A binder for this site has to cover greasy leucine and tyrosine side chains that lie among carboxylates and polar groups, many of them on loops, and burying a polar group without giving it a partner is costly. The target was the Rho termination factor N-terminal domain-containing protein from Macrococcus, and the binder was an 80-residue helical minibinder. Every structure and binding effect described here was computed, not measured.

Target sequence: MLGKVLGNFTDRLNEALSYVADDLYHTTDKERFDELASDKNATGEVLVKALTLAELKSLAEKHNIEVPSKIKRDDLEGLIEGELYGDVE

Starting binder: SSEEEREERFKRKVAKMIKYLEKAEKEVDDPKLLAAIQQLIKTLKESDPEQLEELKNVFNNLKFLIKENIEEKKQKEQQQ

Modelled complex:
Amino acid sequence: MLGKVLGNFTDRLNEALSYVADDLYHTTDKERFDELASDKNATGEVLVKALTLAELKSLAEKHNIEVPSKIKRDDLEGLIEGELYGDVE
Amino acid sequence: SSEEEREERFKRKVAKMIKYLEKAEKEVDDPKLLAAIQQLIKTLKESDPEQLEELKNVFNNLKFLIKENIEEKKQKEQQQ
Repeated sequence: MLGKVLGNFTDRLNEALSYVADDLYHTTDKERFDELASDKNATGEVLVKALTLAELKSLAEKHNIEVPSKIKRDDLEGLIEGELYGDVE
Repeated sequence: SSEEEREERFKRKVAKMIKYLEKAEKEVDDPKLLAAIQQLIKTLKESDPEQLEELKNVFNNLKFLIKENIEEKKQKEQQQ
């Protein structure tokens, strides 16, 4: 899952790693993502949102990732995740 | 033997992450990013197999930020 950061928060396992608005956030933990994307987290603010298809296309272009025509949002998200984060099995 | 295989796979994955981070530590110039790199190396050295999925997520987010920092440096050098 990829998210656009909307407000500041710190990683659970690495207190030196923090995210600020407009950062890209990646996780395989749906519960963590949903917690950050809701206003029911500890801060009471929505801290991430899912990227739109247009935002995913812009991200792919920035990283020179070829985008197949008529690709679905979820498939494009998975393609970008594989290209940007797939180096460690 | 399957427990031995899981532990060995864990050690290999952790070693790969540490190696990447040690190399990145020499290239990154952002102090916050350097602190995050150093803390993750320490956490990985003390980690258990049960933490692998969460550690991979932290590593992948940090790796992305490292790559952006390095790419921004290259672009600034070309604009001079």

Each step was made on the running best and compared with it. Residues belong to the binder unless marked as the target's.

Step 1, Ala36→Leu/Phe59→Ile, was predicted to weaken binding. In helix 2, Ala36 had rested against target Ala16 and Leu17, with a backbone hydrogen bond to target Asn14, while Phe59 in helix 3 had covered target Val88. The variant could not be placed reliably. Leucine may have crowded alanine's spot, but either edit could have been responsible.

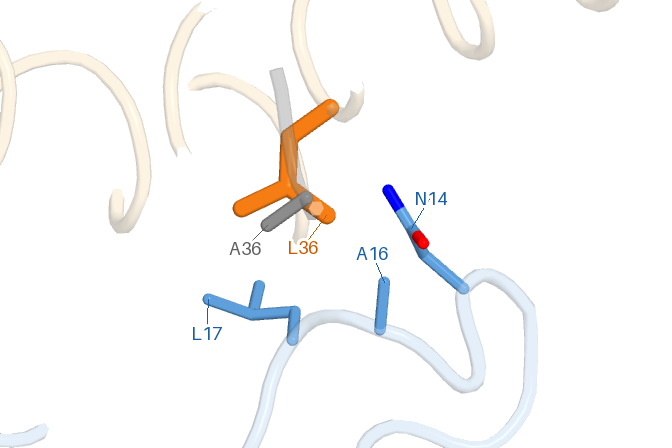
Ala36→Leu near target Asn14, Ala16 and Leu17, with the old side chain gray, the new one orange and target residues blue. The close-ups each come from a single predicted structure, whose polar contacts are dashed; only those that persist from model to model count as bonds in the text.

Step 2, Asn57→Tyr/Asn61→Leu, came out behind in the prediction. On helix 3, Asn57 had hydrogen-bonded to target Thr27 and Thr28, and Asn61 to target Tyr19 and the His26 backbone. No trustworthy pose emerged, plausibly because a bulky ring and a hydrocarbon could not reproduce the bonds of these short amides.

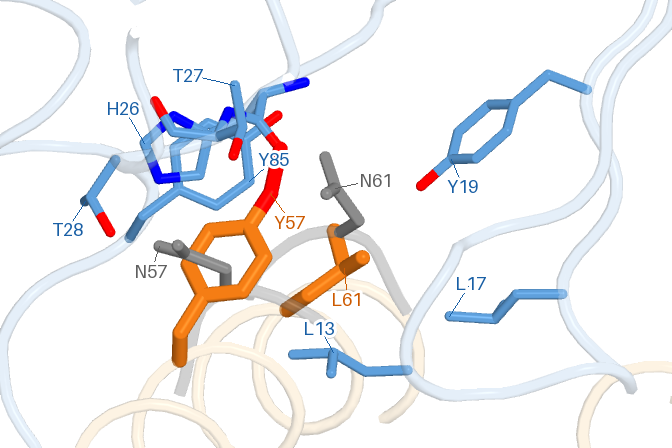
Asn57→Tyr/Asn61→Leu near target Tyr19, His26, Thr27 and Thr28.

Step 3, Lys56→Ile, left predicted binding about the same. Neither residue held a steady target contact from this helix 3 position. Lys16 gained a hydrogen bond to the backbone of target Glu89, without evident benefit.

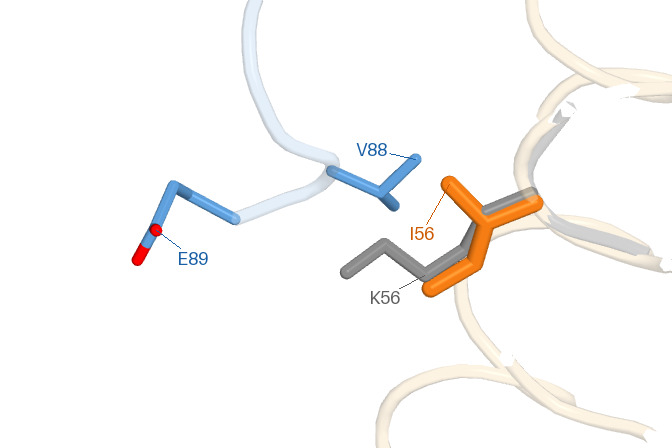
Lys56→Ile near target Val88 and Glu89.

In step 4, Met17→Arg/Ala36→Val was predicted to destabilize the complex. Met17 in helix 1 had lain against target Val88, and the new binding geometry was uncertain. A second setback with a larger residue at 36 suggested limited room, although neither enlargement was tested alone.

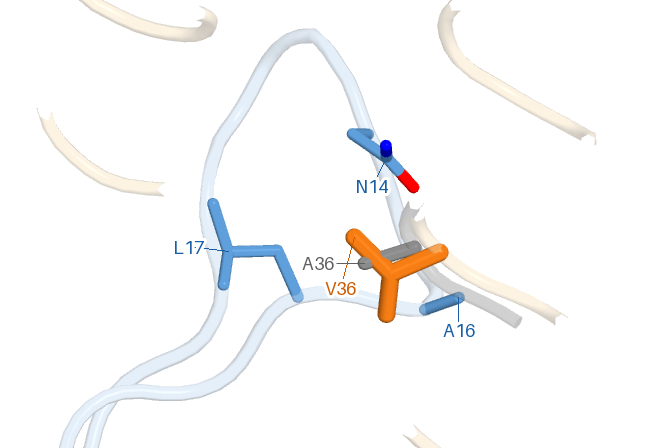
Ala36→Val near target Asn14, Ala16 and Leu17.

Step 5, Gln39→Ser, was neutral in the prediction. The helix 2 glutamine had leaned on target Asn14, and serine hydrogen-bonded to it instead, apparently an even trade.

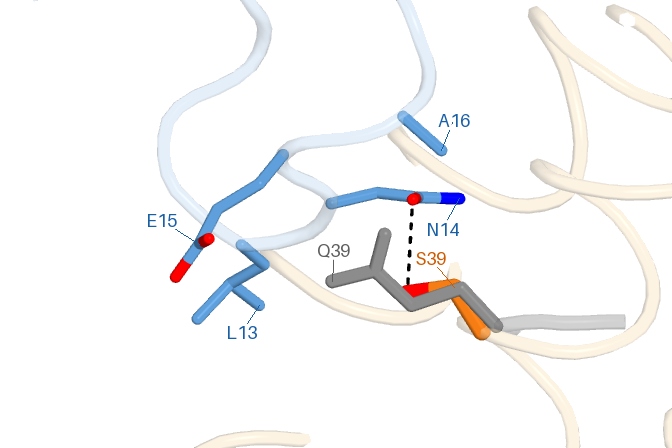
Gln39→Ser beside target Asn14.

Step 6, Gln39→Ser/Val58→Asn, also made little predicted difference. Serine again bonded to target Asn14. In helix 3, Val58 had touched target Asp11 and Leu13, whereas asparagine gave up the leucine and hydrogen-bonded to the aspartate, which perhaps compensated.

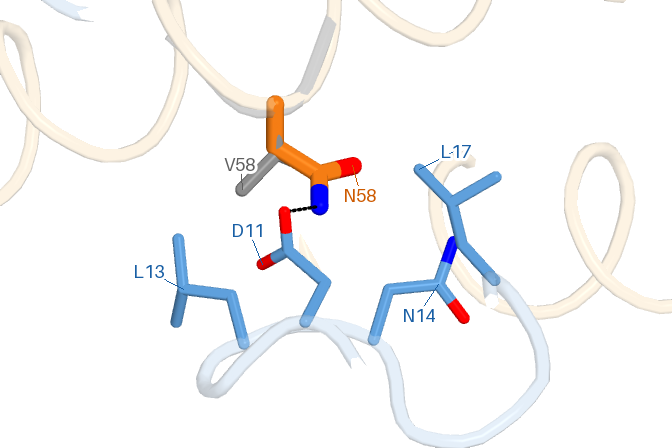
Val58→Asn near target Asp11 and Leu13.

For step 7, Val58→Glu, the predicted effect was negative. No dependable pose was found. Glutamate is longer than valine or asparagine and would bring a negative charge close to target Asp11, so both size and repulsion were plausible causes.

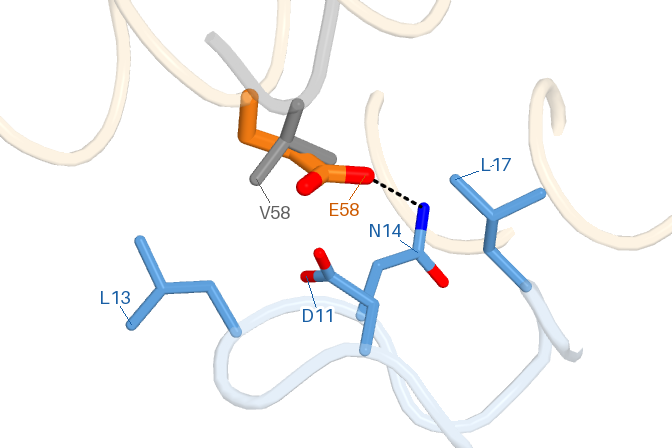
Val58→Glu near target Asp11 and Leu13.

Step 8, Lys13→Gln/Gln39→Ser, came out level in the prediction. Lys13 in helix 1 had only grazed target Glu89, so glutamine had little to lose when that contact lapsed. Serine repeated its bond to target Asn14.

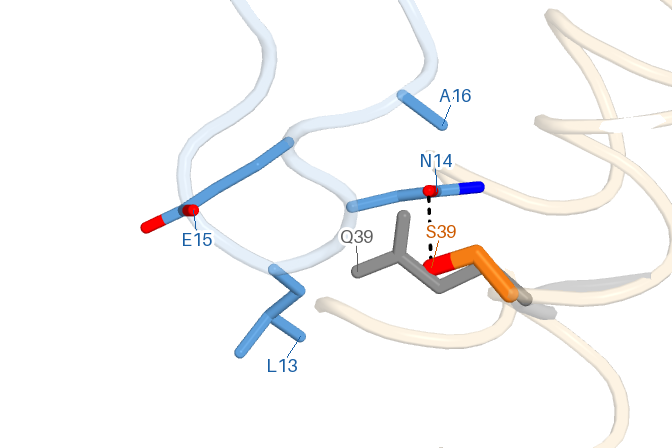
Gln39→Ser among target Leu13, Asn14, Glu15 and Ala16.

Step 9, Leu40→Gln/Lys63→Arg, was predicted to strengthen binding. Leu40 in helix 2 had hardly reached target Asn14, and Lys63 in helix 3 had only brushed target Tyr85 and Asp87. Glutamine now hydrogen-bonded to target Asn14 and arginine to the backbone of target Gly86, while Lys16 settled against target Val88. Giving polar loop groups partners probably helped, though the credit could not be divided. Both edits were carried forward.

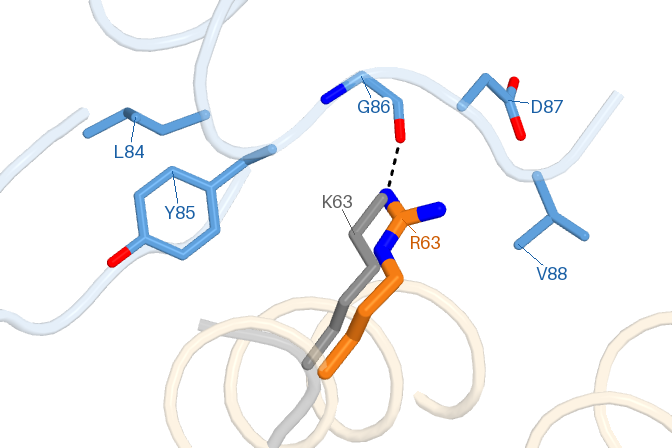
Lys63→Arg near target Tyr85, Gly86 and Asp87.

Step 10, Leu55→Tyr/Phe59→Trp, brought no clear predicted change. On helix 3, tyrosine kept leucine's contact with target Leu13, but tryptophan lost phenylalanine's with target Val88, and Glu54 slipped off target Leu13. The larger rings found no new partners.

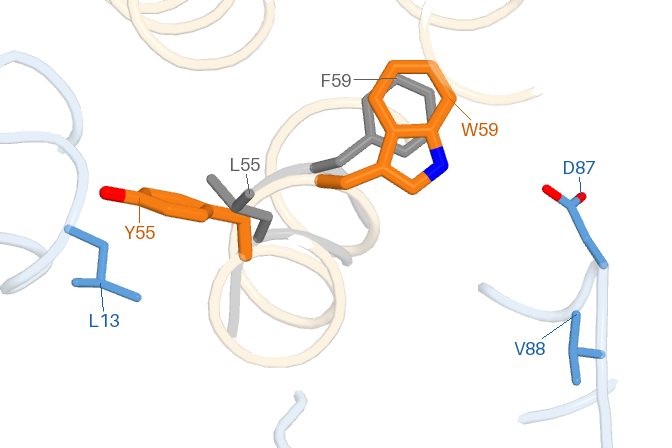
Leu55→Tyr/Phe59→Trp near target Leu13 and Val88.

Step 11, Lys56→Pro/Leu62→Lys, was predicted to destabilize the complex severely. In the running best, Lys56 formed a salt bridge with target Asp87, and Leu62 lay against target Leu17. The variant had no reliable pose. Proline could have disrupted helix 3, and lysine would have put a charge on a hydrophobic contact, so either might have done the damage.

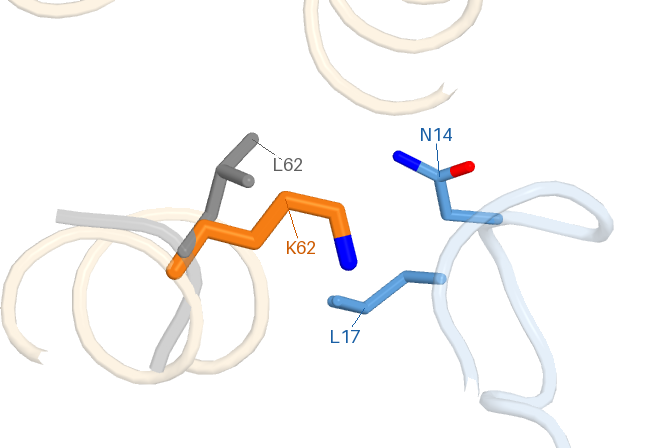
Leu62→Lys near target Asn14 and Leu17, with the variant overlaid on the earlier design's pose.

With step 12, Lys32→Leu/Glu54→Lys, predicted binding was essentially unchanged. Position 32 in helix 2 skimmed target Ala16 either way. In helix 3, lysine lay against target Leu13 as glutamate had, though Leu55 lost that contact. The tolerated charge reversal suggested that position 54 made its contact through the side chain's carbons.

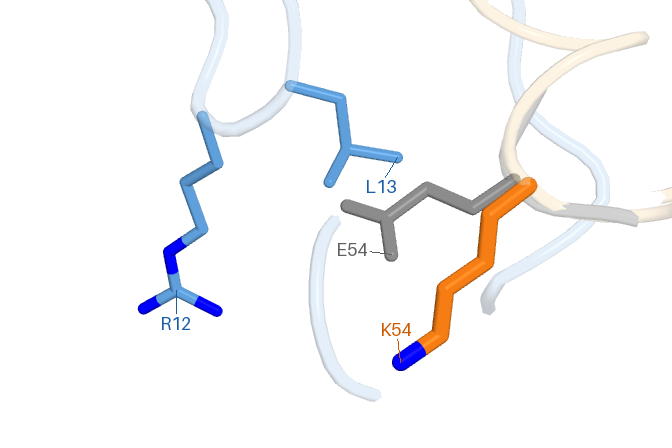
Glu54→Lys near target Arg12 and Leu13.

Step 13, Met17→Ile/Asn61→Gln, finished about even in the prediction. Isoleucine lost target Val88. Glutamine still touched target Tyr19 but no longer hydrogen-bonded to it, bonding to the backbone of target Leu24 as well as His26. Lys16 and Leu55 lost contacts and Asn57 lost its bond to target Thr27, so the new backbone bond may have offset some losses.

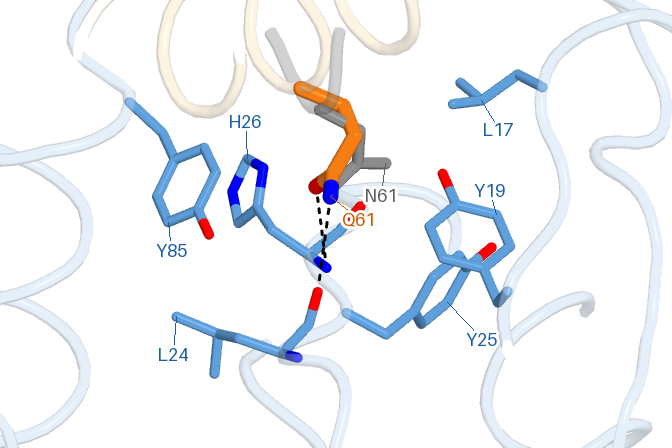
Asn61→Gln near target Tyr19, Leu24 and His26.

Step 14, Asn57→Asp/Phe64→Tyr, came out ahead in the prediction. Aspartate kept the hydrogen bonds to target Thr27 and Thr28 and fitted more closely against the latter. Tyrosine preserved the helix 3 ring's packing against target Leu24, His63, Leu84 and Tyr85 and added a hydrogen bond to that histidine. Glu68 gained a salt bridge with target Lys62, while Met17 and Leu55 lost contacts. Both edits preserved shape while changing polar chemistry, and either could have supplied the gain. The pair joined the running best.

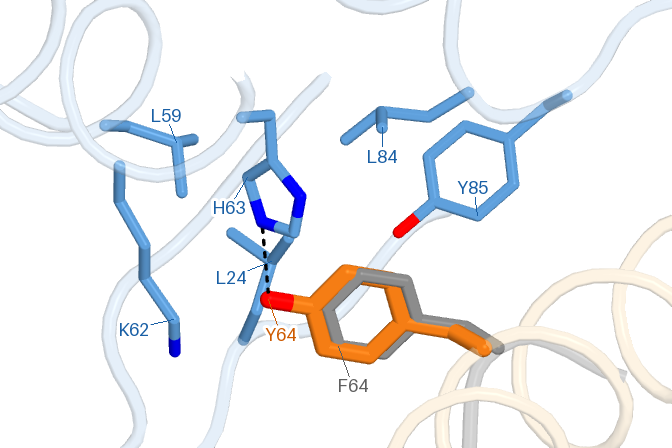
Phe64→Tyr among target Leu24, His63, Leu84 and Tyr85.

Step 15, Val58→Met, was predicted to weaken binding. Methionine kept target Asp11 but exchanged target Leu13 for Asn14. Thr43 gained a bond to the target Leu13 backbone and Leu55 regained that residue's contact, yet this did not compensate. Taken with asparagine and glutamate, the result suggested that position 58 suited short side chains.

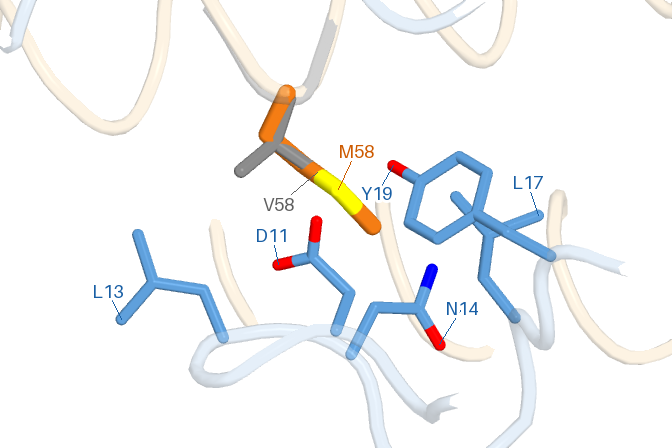
Val58→Met near target Asp11, Leu13 and Asn14.

The predicted effect of step 16, Leu62→Phe, was negative. The ring still met target Leu17, but Lys16 lost target Val88, Asp57 eased away from target Thr28 and Val58 lost target Leu13. Lys13 gained a salt bridge with target Glu89, and Leu55 touched target Leu13 again. The extra bulk probably shifted the fit of the whole helix.

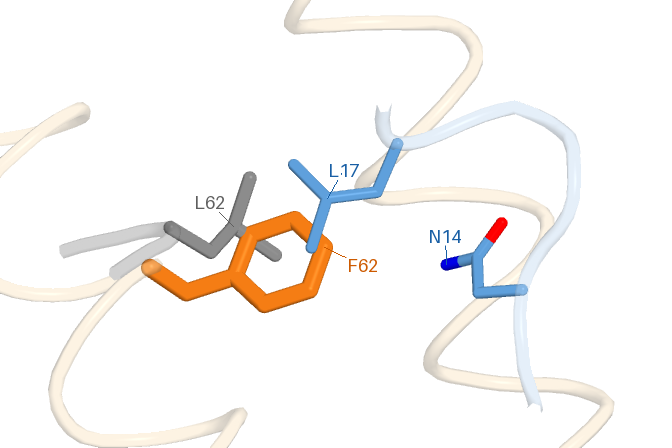
Leu62→Phe near target Asn14 and Leu17.

Step 17, Leu55→Ala/Asp57→Gln, fell behind in the prediction. Alanine gave up a faint contact with target Leu13. Glutamine kept its bonds to target Thr27 and the Thr28 backbone but lost the other Thr28 interactions. Val58 moved from target Asp11 to Asn14, and Asn60 bonded to the target Tyr85 backbone. Glutamine may have been too long for the threonine pair, although it was not tested alone.

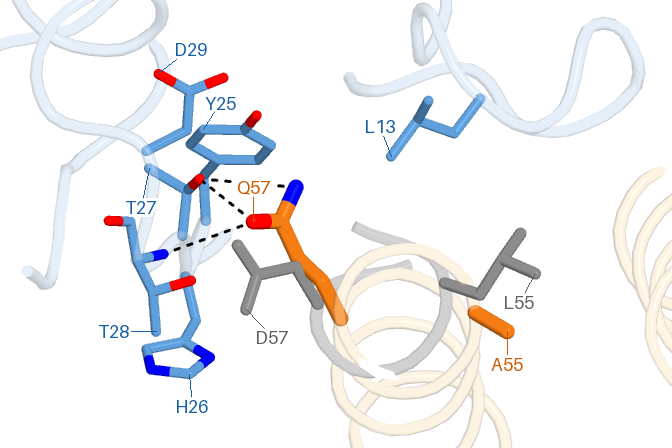
Leu55→Ala/Asp57→Gln near target Leu13, Thr27 and Thr28.

Step 18, Leu65→Lys, was predicted to stabilize the complex. From helix 3, leucine had scarcely reached target Leu17. Lysine lay along target Leu17 and Tyr19, hydrogen-bonded to the target Ser18 backbone and formed a salt bridge with target Asp23. Its carbon chain ending in a positive charge seemed well matched to a greasy patch with an acidic edge. The edit was kept.

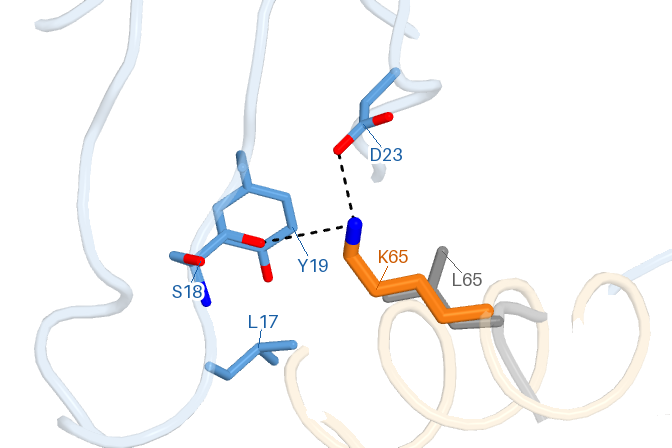
Leu65→Lys among target Leu17, Ser18, Tyr19 and Asp23.

Step 19, Gln38→Arg/Asn60→Gly, had no appreciable predicted effect. Position 38 in helix 2 made no lasting target contact either way. Asn60 in helix 3 had rested on target His26 and Tyr85, whereas glycine only grazed the tyrosine, and Lys16 lost target Val88. The contacts did not explain why these losses cost so little.

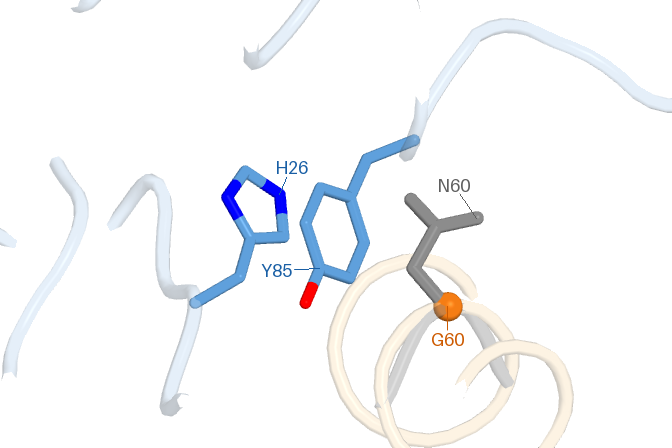
Asn60→Gly near target His26 and Tyr85.

The best design overall came from step 18 and carried Leu40→Gln/Asn57→Asp/Lys63→Arg/Phe64→Tyr/Leu65→Lys. It came out far ahead of the start in the prediction, with a confidently modelled interface.

Final binder: SSEEEREERFKRKVAKMIKYLEKAEKEVDDPKLLAAIQQQIKTLKESDPEQLEELKDVFNNLRYKIKENIEEKKQKEQQQ

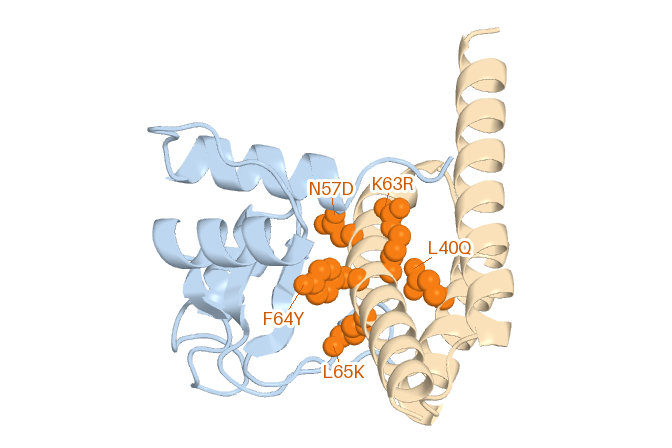
The final complex, with the target pale blue, the binder pale orange and side chains that differ from the start as orange spheres.

The predictions favored an interface carried mainly by helix 3. They favored a short hydrogen-bond acceptor at 57 for target Thr27 and Thr28, a compact residue at 58, an amide at 61 for the target His26 backbone, and leucine at 62 against target Leu17. Tyrosine suited 64, between target Leu24, His63 and Leu84. The clearest individual gain was lysine at 65, reaching target Asp23. Gln40 and Arg63, favored as a pair, supplied hydrogen bonds to the target's loops, and position 36 seemed best left small.

The predictions argued against long or acidic side chains at 58 and an aromatic ring at 62. Less certainly, because these edits came in pairs, they disfavored larger residues at 36 and 57, leucine at 61, charge at 62 and proline within helix 3.